# Mutating a minibinder against a HutD family protein

The target is a HutD family protein from the Rhizobium/Agrobacterium group.

Target sequence: MQIIPKGDYHSMPWKNGGGETLEVAVHPPGASVNDFDWRVSIAKVAADGPFSIFPDIDRTLSLLDGDGLELVAETGSTNELQRGSEPFSFAADLGINGRLLNGPITDLNVMSRRGRFTHRVQRRVIDDTISIQPGAGTTMLIGNSPYIVLQPKAEIQPLDLVILTSSEITLRPLGRYAVIFIVELIPYENDSSRRKSLAKPLDDEPDLGRPLHRAMG

Starting minibinder: MKDASDYSLDEQRELMREFFAQYPQWLRLYRRRRRAGATRSQFFNVLLQNYDFDDGPPPIRIH

Predicted starting complex, target first:
């Protein structure tokens, strides 16, 4: 596993002074905010305002700290993130205004480019030892509480990044419980399974058991 | 605070042309918004939420 302390993240203060973004990880390495395939960031939000638009990007937002954030979409729908809410997914090219419910918040952003990657973000509250298997792509952990990885033994601080390598890790809370976010970044596969995904004629194909297709010897 | 009215229509068009040549994903979004009824100036305001064309390379301006 690889551990990256939050002190190593790249800081990007907002020009309007309403917040700051820490770039936790980006793919490919060194990609800008205009050309990444996926991006993980932590933002401190101190003022109401619109979210930046990211064309062709899907985004999942999770509240890490603070009393809450209301998301007001250009479509008129509203969603609210409070402490304990499940991660919320939306298209990053949708216009969204954020409204603070009571004071500053900190959020976790996971973004991926459609057709290149998908992502999943899972909020877990753990009170015992668990094991996490690396997925098909990149599996990352960001704790909202301190926790201990058992092998190799390491104490992980809140907001530090753990990137799984080729083997599972086993971890437990440092205290009575820990809140951990599991982030998976999954490449979009471009093989025969993609063609099946685009053309899935289960209900269309009347048949096809063509029993006469046996090789003739 | 800048918005589309701080720019002539020709300035908006030229800035968008240059920007879309560099970032094709923004041209695709522009075309979708135009098909949905957005005016060119309304879309230029969307760009101004993300970018300050007078200040060089665009950072994330709003979370």
């Amino acid at each position: 596993m690889q551990i990256i302390p939050k002190g190593d993240y790249h800081s990007m203060p907002w020009k309007n002074g309403g917040g700051e973004t820490l770039e936790v990880a980006v793919h490919p390495p060194g990609a800008s905010v205009n050309d990444f395939d996926w991006r993980v960031s932590i933002a401190k939000v101190a003022a109401d305002g619109p979210f930046s638009i990211f064309p062709d990007i899907d985004r999942t937002l999770s509240l890490l700290d603070g009393d809450g954030l209301e998301l007001v979409a250009e479509t008129g729908s509203t969603n609210e993130l409070q402490r304990g809410s499940e991660p919320f997914s939306f298209a990053a090219d949708l216009g969204i205004n954020g409204r603070l419910l009571n004071g500053p918040i900190t959020d976790l952003n996971v973004m991926s480019r459609r057709g290149r990657f998908t992502h999943r973000v899972q909020r877990r509250v753990i009170d015992d030892t668990i094991s996490i298997q690396p997925g098909a792509g990149t599996t990352m952990l960001i704790g909202n509480s301190p926790y201990i990885v058992l092998q190799p033994k390491a104490e992980i601080q809140p907001l530090d990044l753990v990137i799984l390598t080729s083997s599972e890790i086993t971890l437990r809370p440092l205290g009575r419980y820990a809140v951990i976010f599991i982030v998976e970044l999954i490449p979009y596969e471009n093989d025969s399974s993609r063609r099946k995904s685009l053309a899935k004629p289960l209900d269309d194909e009347p048949d096809l058991g063509r029993p006469l297709h046996r090789a003739m010897g | 605070m800048k918005d589309a009215s701080d720019y002539s229509l020709d300035e908006q068009r030229e800035l968008m042309r240059e920007f879309f040549a560099q970032y094709p994903q923004w041209l695709r979004l522009y075309r979708r918004r135009r098909r949905a009824g957005a005016t060119r100036s309304q879309f230029f305001n969307v760009l101004l939420q993300n970018y300050d064309f007078d200040d060089g390379p665009p950072p994330i301006r709003i979370h």

All structures and binding changes here are computed predictions, not measurements.

## 1. L29T

L29, in the binder's second helix, rests against target P55 and D93. How should L29T rank in predicted binding against the starting design, our first template?

Below it. The model cannot place this design confidently, so any reason is tentative: short, polar threonine may cover the proline less well than leucine.

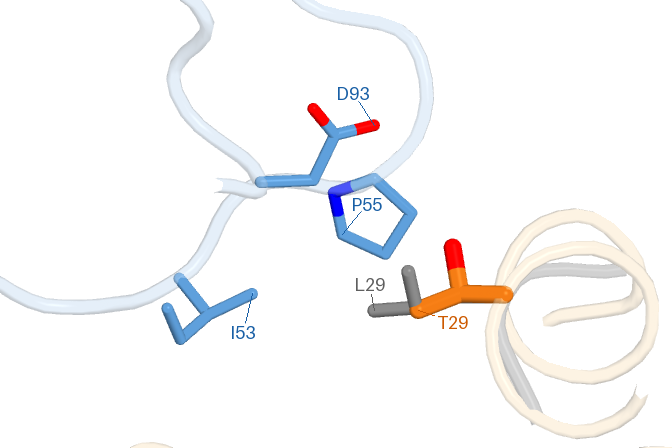
L29T near target I53, P55 and D93, with the old side chain gray, the new one orange and target residues blue. These views use one predicted model apiece and draw its polar contacts as dashes; the text follows the consensus of the predictions, so the two can differ.

## 2. P57R+I62D

In the binder's tail, P57 grazes target K15, and I62 grazes target W14 and S52. Is P57R+I62D predicted to bind better or worse than the template?

Better, and both mutations carry forward. The binder shifts, and D62 forms a salt bridge with target R39, lies against T21 and makes backbone hydrogen bonds to W14 and T21. Binder R57 finds no steady partner, while D52 pairs with target K15. The new charge pairs plausibly help, though neither mutation is tested alone.

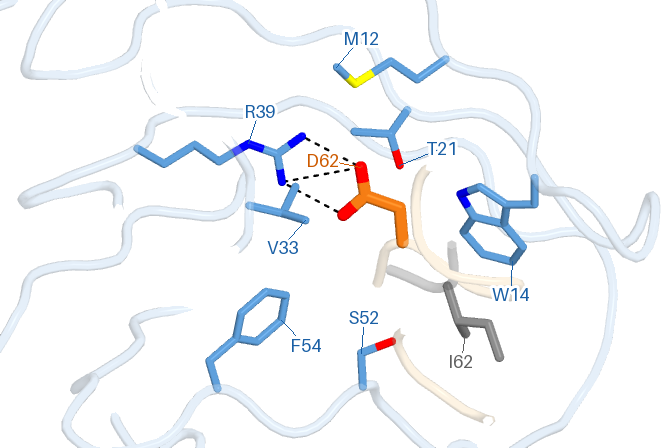
I62D with target W14, T21, R39 and S52.

## 3. H63S

The binder's H63 sits against target W14, V45 and F51 and hydrogen-bonds with S52, R59 and D107. How does H63S stack up on modelled binding?

Roughly level, so the template stays. In a shifted pose, serine keeps only target W14 and D107. Histidine's other contacts may be dispensable, or offset as binder R57 reaches target K15.

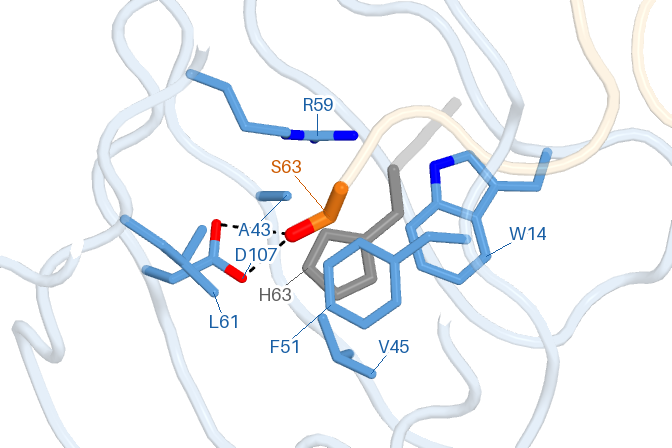
H63S with target W14, V45, F51, R59 and D107.

## 4. R33M+N50S

Binder R33 pairs with target E74 and hydrogen-bonds to D93's backbone. Binder N50, in the third helix, touches target S52 and I53 and bonds to I53's backbone. Where should R33M+N50S rank in predicted binding?

Level with the template, which is kept. M33 has no stable contact, but serine preserves the bond to target I53. The binder also moves to meet target E205, D207 and L208, perhaps compensating for the lost salt bridge.

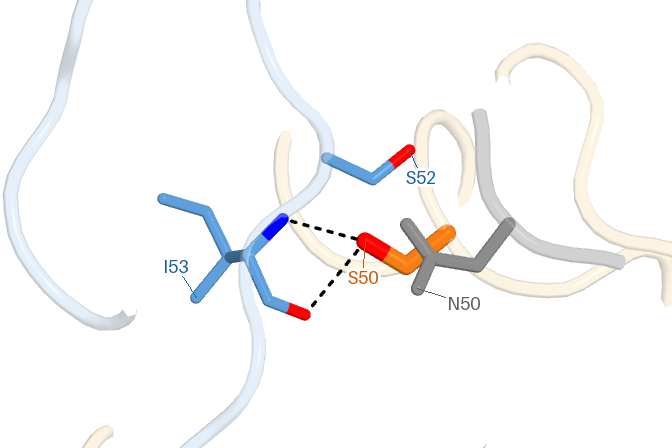
N50S beside target S52 and I53.

## 5. L29A+R31L

Binder L29 touches target P55 and D93, while nearby binder R31 has no steady partner. Would L29A+R31L be expected to bind better or worse?

Worse than the template. A29 reaches only target P55, and L31 merely brushes target L202 and E205. Reduced packing at position 29 would fit the L29T result, although R31L may contribute.

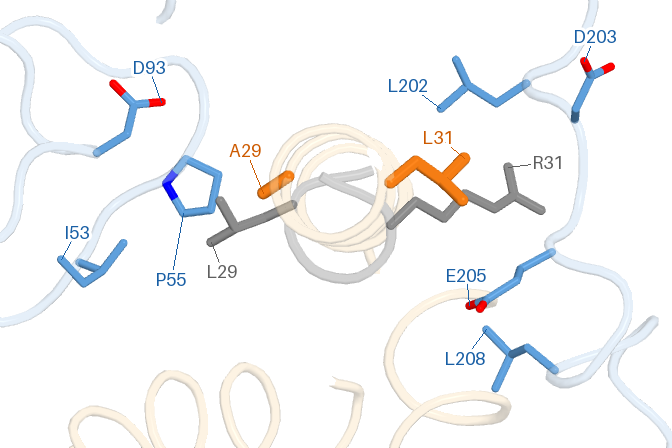
L29A+R31L with target P55, D93, L202 and E205.

## 6. R35A+F44M

Neither R35 in the binder's second helix nor F44 in its third makes lasting contact with the target. How does R35A+F44M compare on computed binding?

It comes out ahead and becomes the template. Neither new residue engages the target. Elsewhere, binder Y23 gains a hydrogen bond to target N34, R32 a salt bridge to target D56, and R57 a contact with target K15, which binder D52 releases. The effect is presumably indirect, perhaps through how the helices settle.

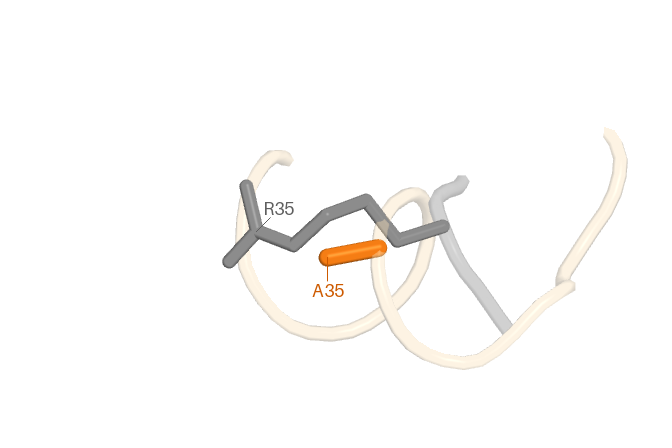
R35A, with no target residue close enough to draw.

## 7. Q25K+P59L

Binder Q25 hydrogen-bonds to the backbone of target N34 and touches P55, while binder P59 lies against target V33. How should Q25K+P59L rank in predicted binding?

Below the template. The pose changes, with K25 beside positively charged target R113 and L59 against target K15. Binder I60 loses its backbone bond to K15. Charge repulsion and a displaced tail could each be responsible.

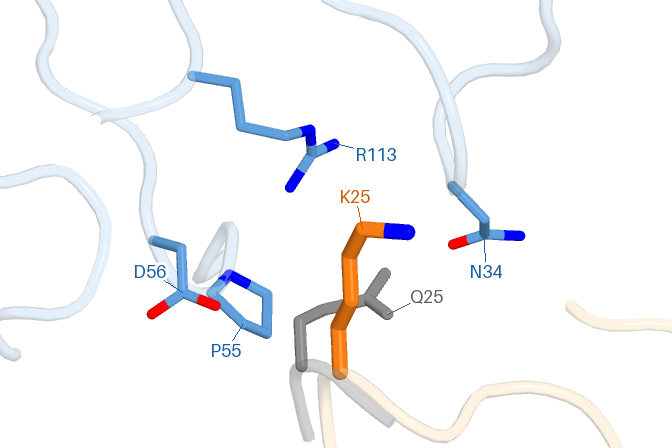
Q25K with target N34, P55, D56 and R113.

## 8. D62V

Binder D62 pairs with target R39 and bonds through its backbone to target W14 and T21. Is D62V predicted to bind better or worse?

Worse than the template. Valine still touches target T21, but the salt bridge and both hydrogen bonds disappear. This single mutation suggests that the site prefers a carboxylate to a hydrophobic group, consistent with the gain when isoleucine was replaced.

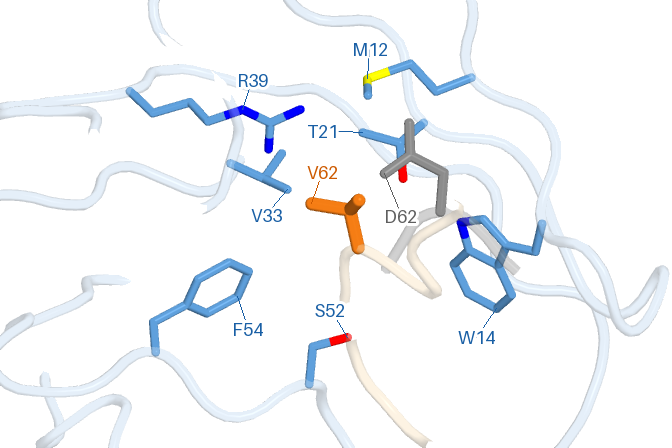
D62V with target W14, T21 and R39.

## 9. P58K

Binder P58 only skims target K15, V33 and N34. How does P58K stack up on modelled binding?

Far ahead, making it the new template. K58 lies against target K15, an unlikely source of gain given their like charges. However, binder D52 regains its salt bridge to K15, and binder D55 also settles against that lysine. Removing a rigid proline may let the tail arrange its acidic residues more favorably.

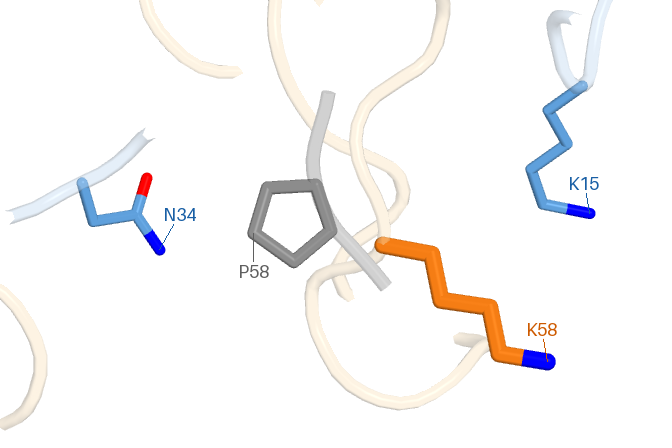
P58K near target K15 and N34.

## 10. E14Y

E14, in the binder's first helix, has no consistent target contact. Where should E14Y rank in predicted binding?

Below the template. Tyrosine reaches target L212 and R214, and binder V46 closes on target I53. These added contacts do not explain the decline.

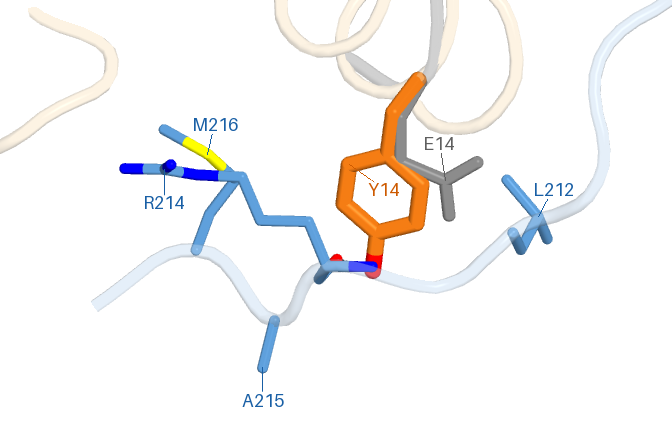
E14Y with target L212, R214, A215 and M216.

## 11. M16I

Binder M16, also in the first helix, lacks a steady target partner. Would M16I be expected to bind better or worse?

Worse than the template. Isoleucine finds no partner either, but the binder shifts and trades contacts, losing those of Y23's hydrogen bond to target N34 and D55's packing against target K15. A beta-branched residue may suit this helix less well.

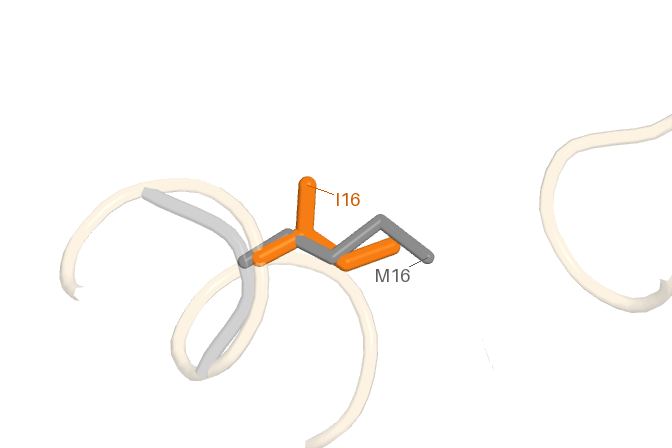
M16I, with no target residue near enough to show.

## 12. R33K+I60A

Binder R33 engages target E74 and D93. Binder I60 rests on target N16 and makes backbone-to-backbone bonds with K15 and N16. How does R33K+I60A compare on computed binding?

Far behind the template. K33 keeps only the salt bridge to target E74, and A60 only the bond to target K15. Since R33M was tolerated alongside N50S, losing hold of target N16 is a plausible cause, but the two effects cannot be separated.

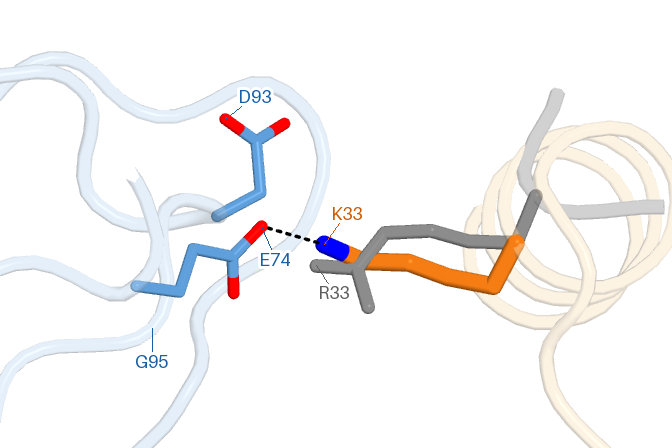
R33K with target E74, D93 and G95.

## 13. V46W

V46, in the binder's third helix, lightly touches target I53. How should V46W rank in predicted binding?

Far below the template. Tryptophan presses against I53, but the pose moves: binder N50 loses its bond to target I53, R33 its salt bridge to target E74, and L29 its contact with target D93. The bulky ring probably displaces the binder.

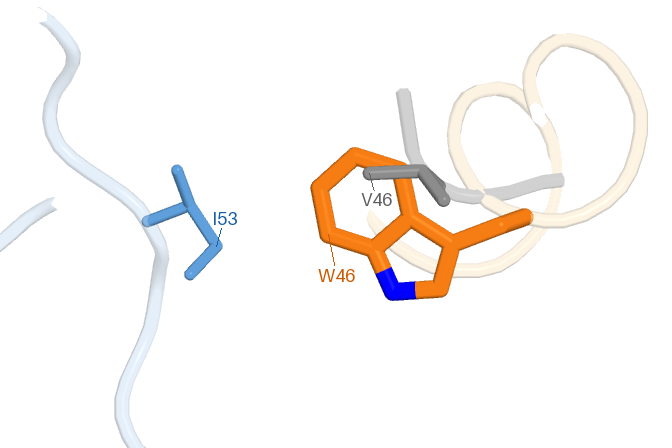
V46W beside target I53.

## 14. Q25A+H63Q

Binder Q25 contacts target N34 and P55, while binder H63 nestles among target W14, V45 and F51. Is Q25A+H63Q predicted to bind better or worse?

Worse than the template. In a shifted pose, A25 touches target P55 and D56 but cannot bond to N34. Q63 keeps most of histidine's contacts, though not target V45. The tolerance of H63S points toward position 25 without proving it responsible.

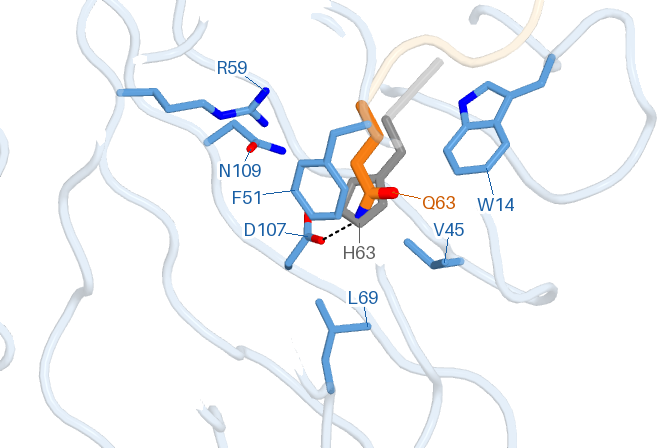
H63Q with target W14, V45, F51, R59 and D107.

## 15. R32M+D62H

Binder R32 forms salt bridges with target D56 and D93, close to positively charged R114. Binder D62 pairs with target R39. How does R32M+D62H stack up on modelled binding?

Behind the template. M32 holds no steady contact, and H62 lies against target M12, W14 and T21 without pairing with R39. The added packing apparently cannot replace the lost charge pairs.

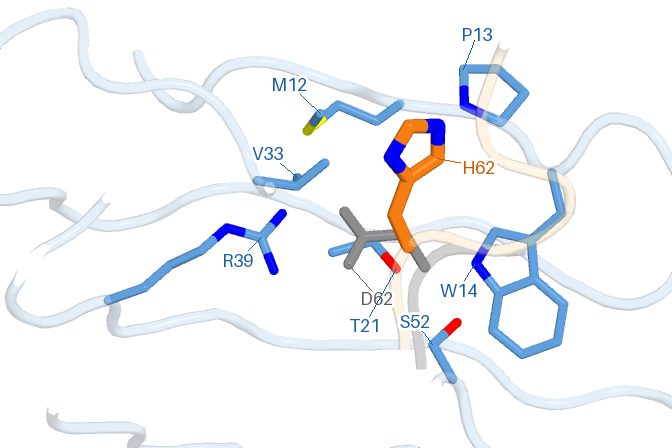
D62H with target M12, W14, T21 and R39.

## 16. Q25M+L29F

Binder Q25 and L29 both touch target P55, with Q25 also bonding to target N34 and L29 reaching target D93. Where should Q25M+L29F rank in predicted binding?

Below the template. The binder shifts, with M25 against target D35 and P55, and F29 against target I53, P55 and D93. As with lysine and alanine at position 25, the bond to N34 is gone, which may outweigh the extra hydrophobic contact.

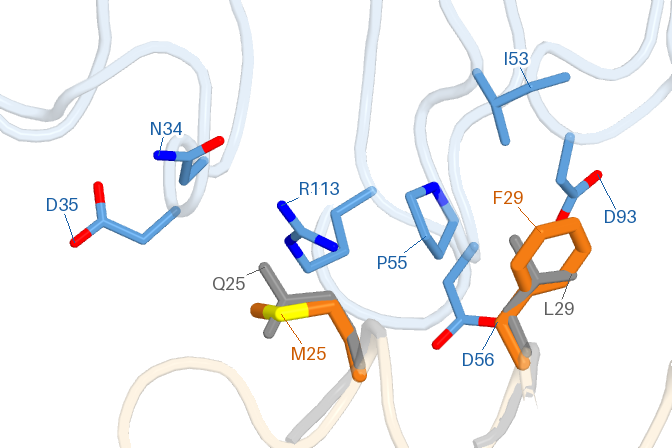
Q25M+L29F with target N34, D35, I53, P55 and D93.

## What does this target want from a binder?

The best is design 9, which carries R35A+F44M+P57R+P58K+I62D and is predicted to bind far better than the start.

Its sequence: MKDASDYSLDEQRELMREFFAQYPQWLRLYRRRRAAGATRSQFMNVLLQNYDFDDGRKPIRDH

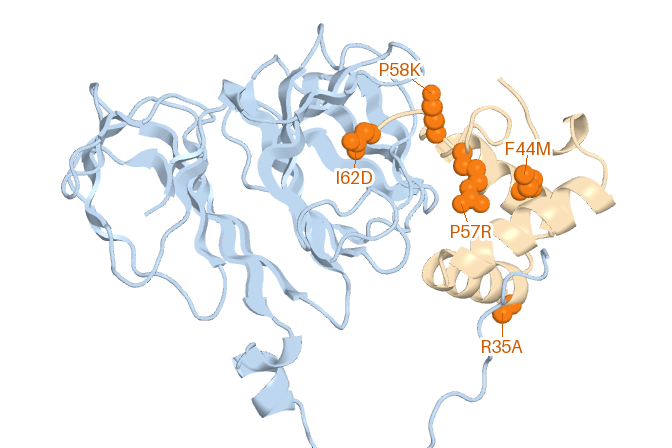
The final complex, with the target pale blue, the binder pale orange and side chains that differ from the start as orange spheres.

The predictions favor a tail that brings acidic side chains to the target's positive charges: D62 for target R39, and D52 and D55 for target K15. They strongly prefer lysine to proline at binder position 58, possibly for its flexibility. I60, against target N16, seems worth keeping, whereas position 63 tolerates serine.

On the binder's helices, they favor leucine at 29 over target P55 and a compact residue at 46 beside target I53. Paired mutations also suggest keeping glutamine at 25 for the backbone of target N34, and arginine at 32 for target D56 and D93. Binder A35 and M44 are favored together, despite making no steady target contact.

The predictions argue against tryptophan at 46, losing the acid at 62, the first-helix mutations E14Y and M16I and, less certainly, a positive charge near target R113. Extra contact alone is a poor guide, especially when it costs existing hydrogen bonds and salt bridges.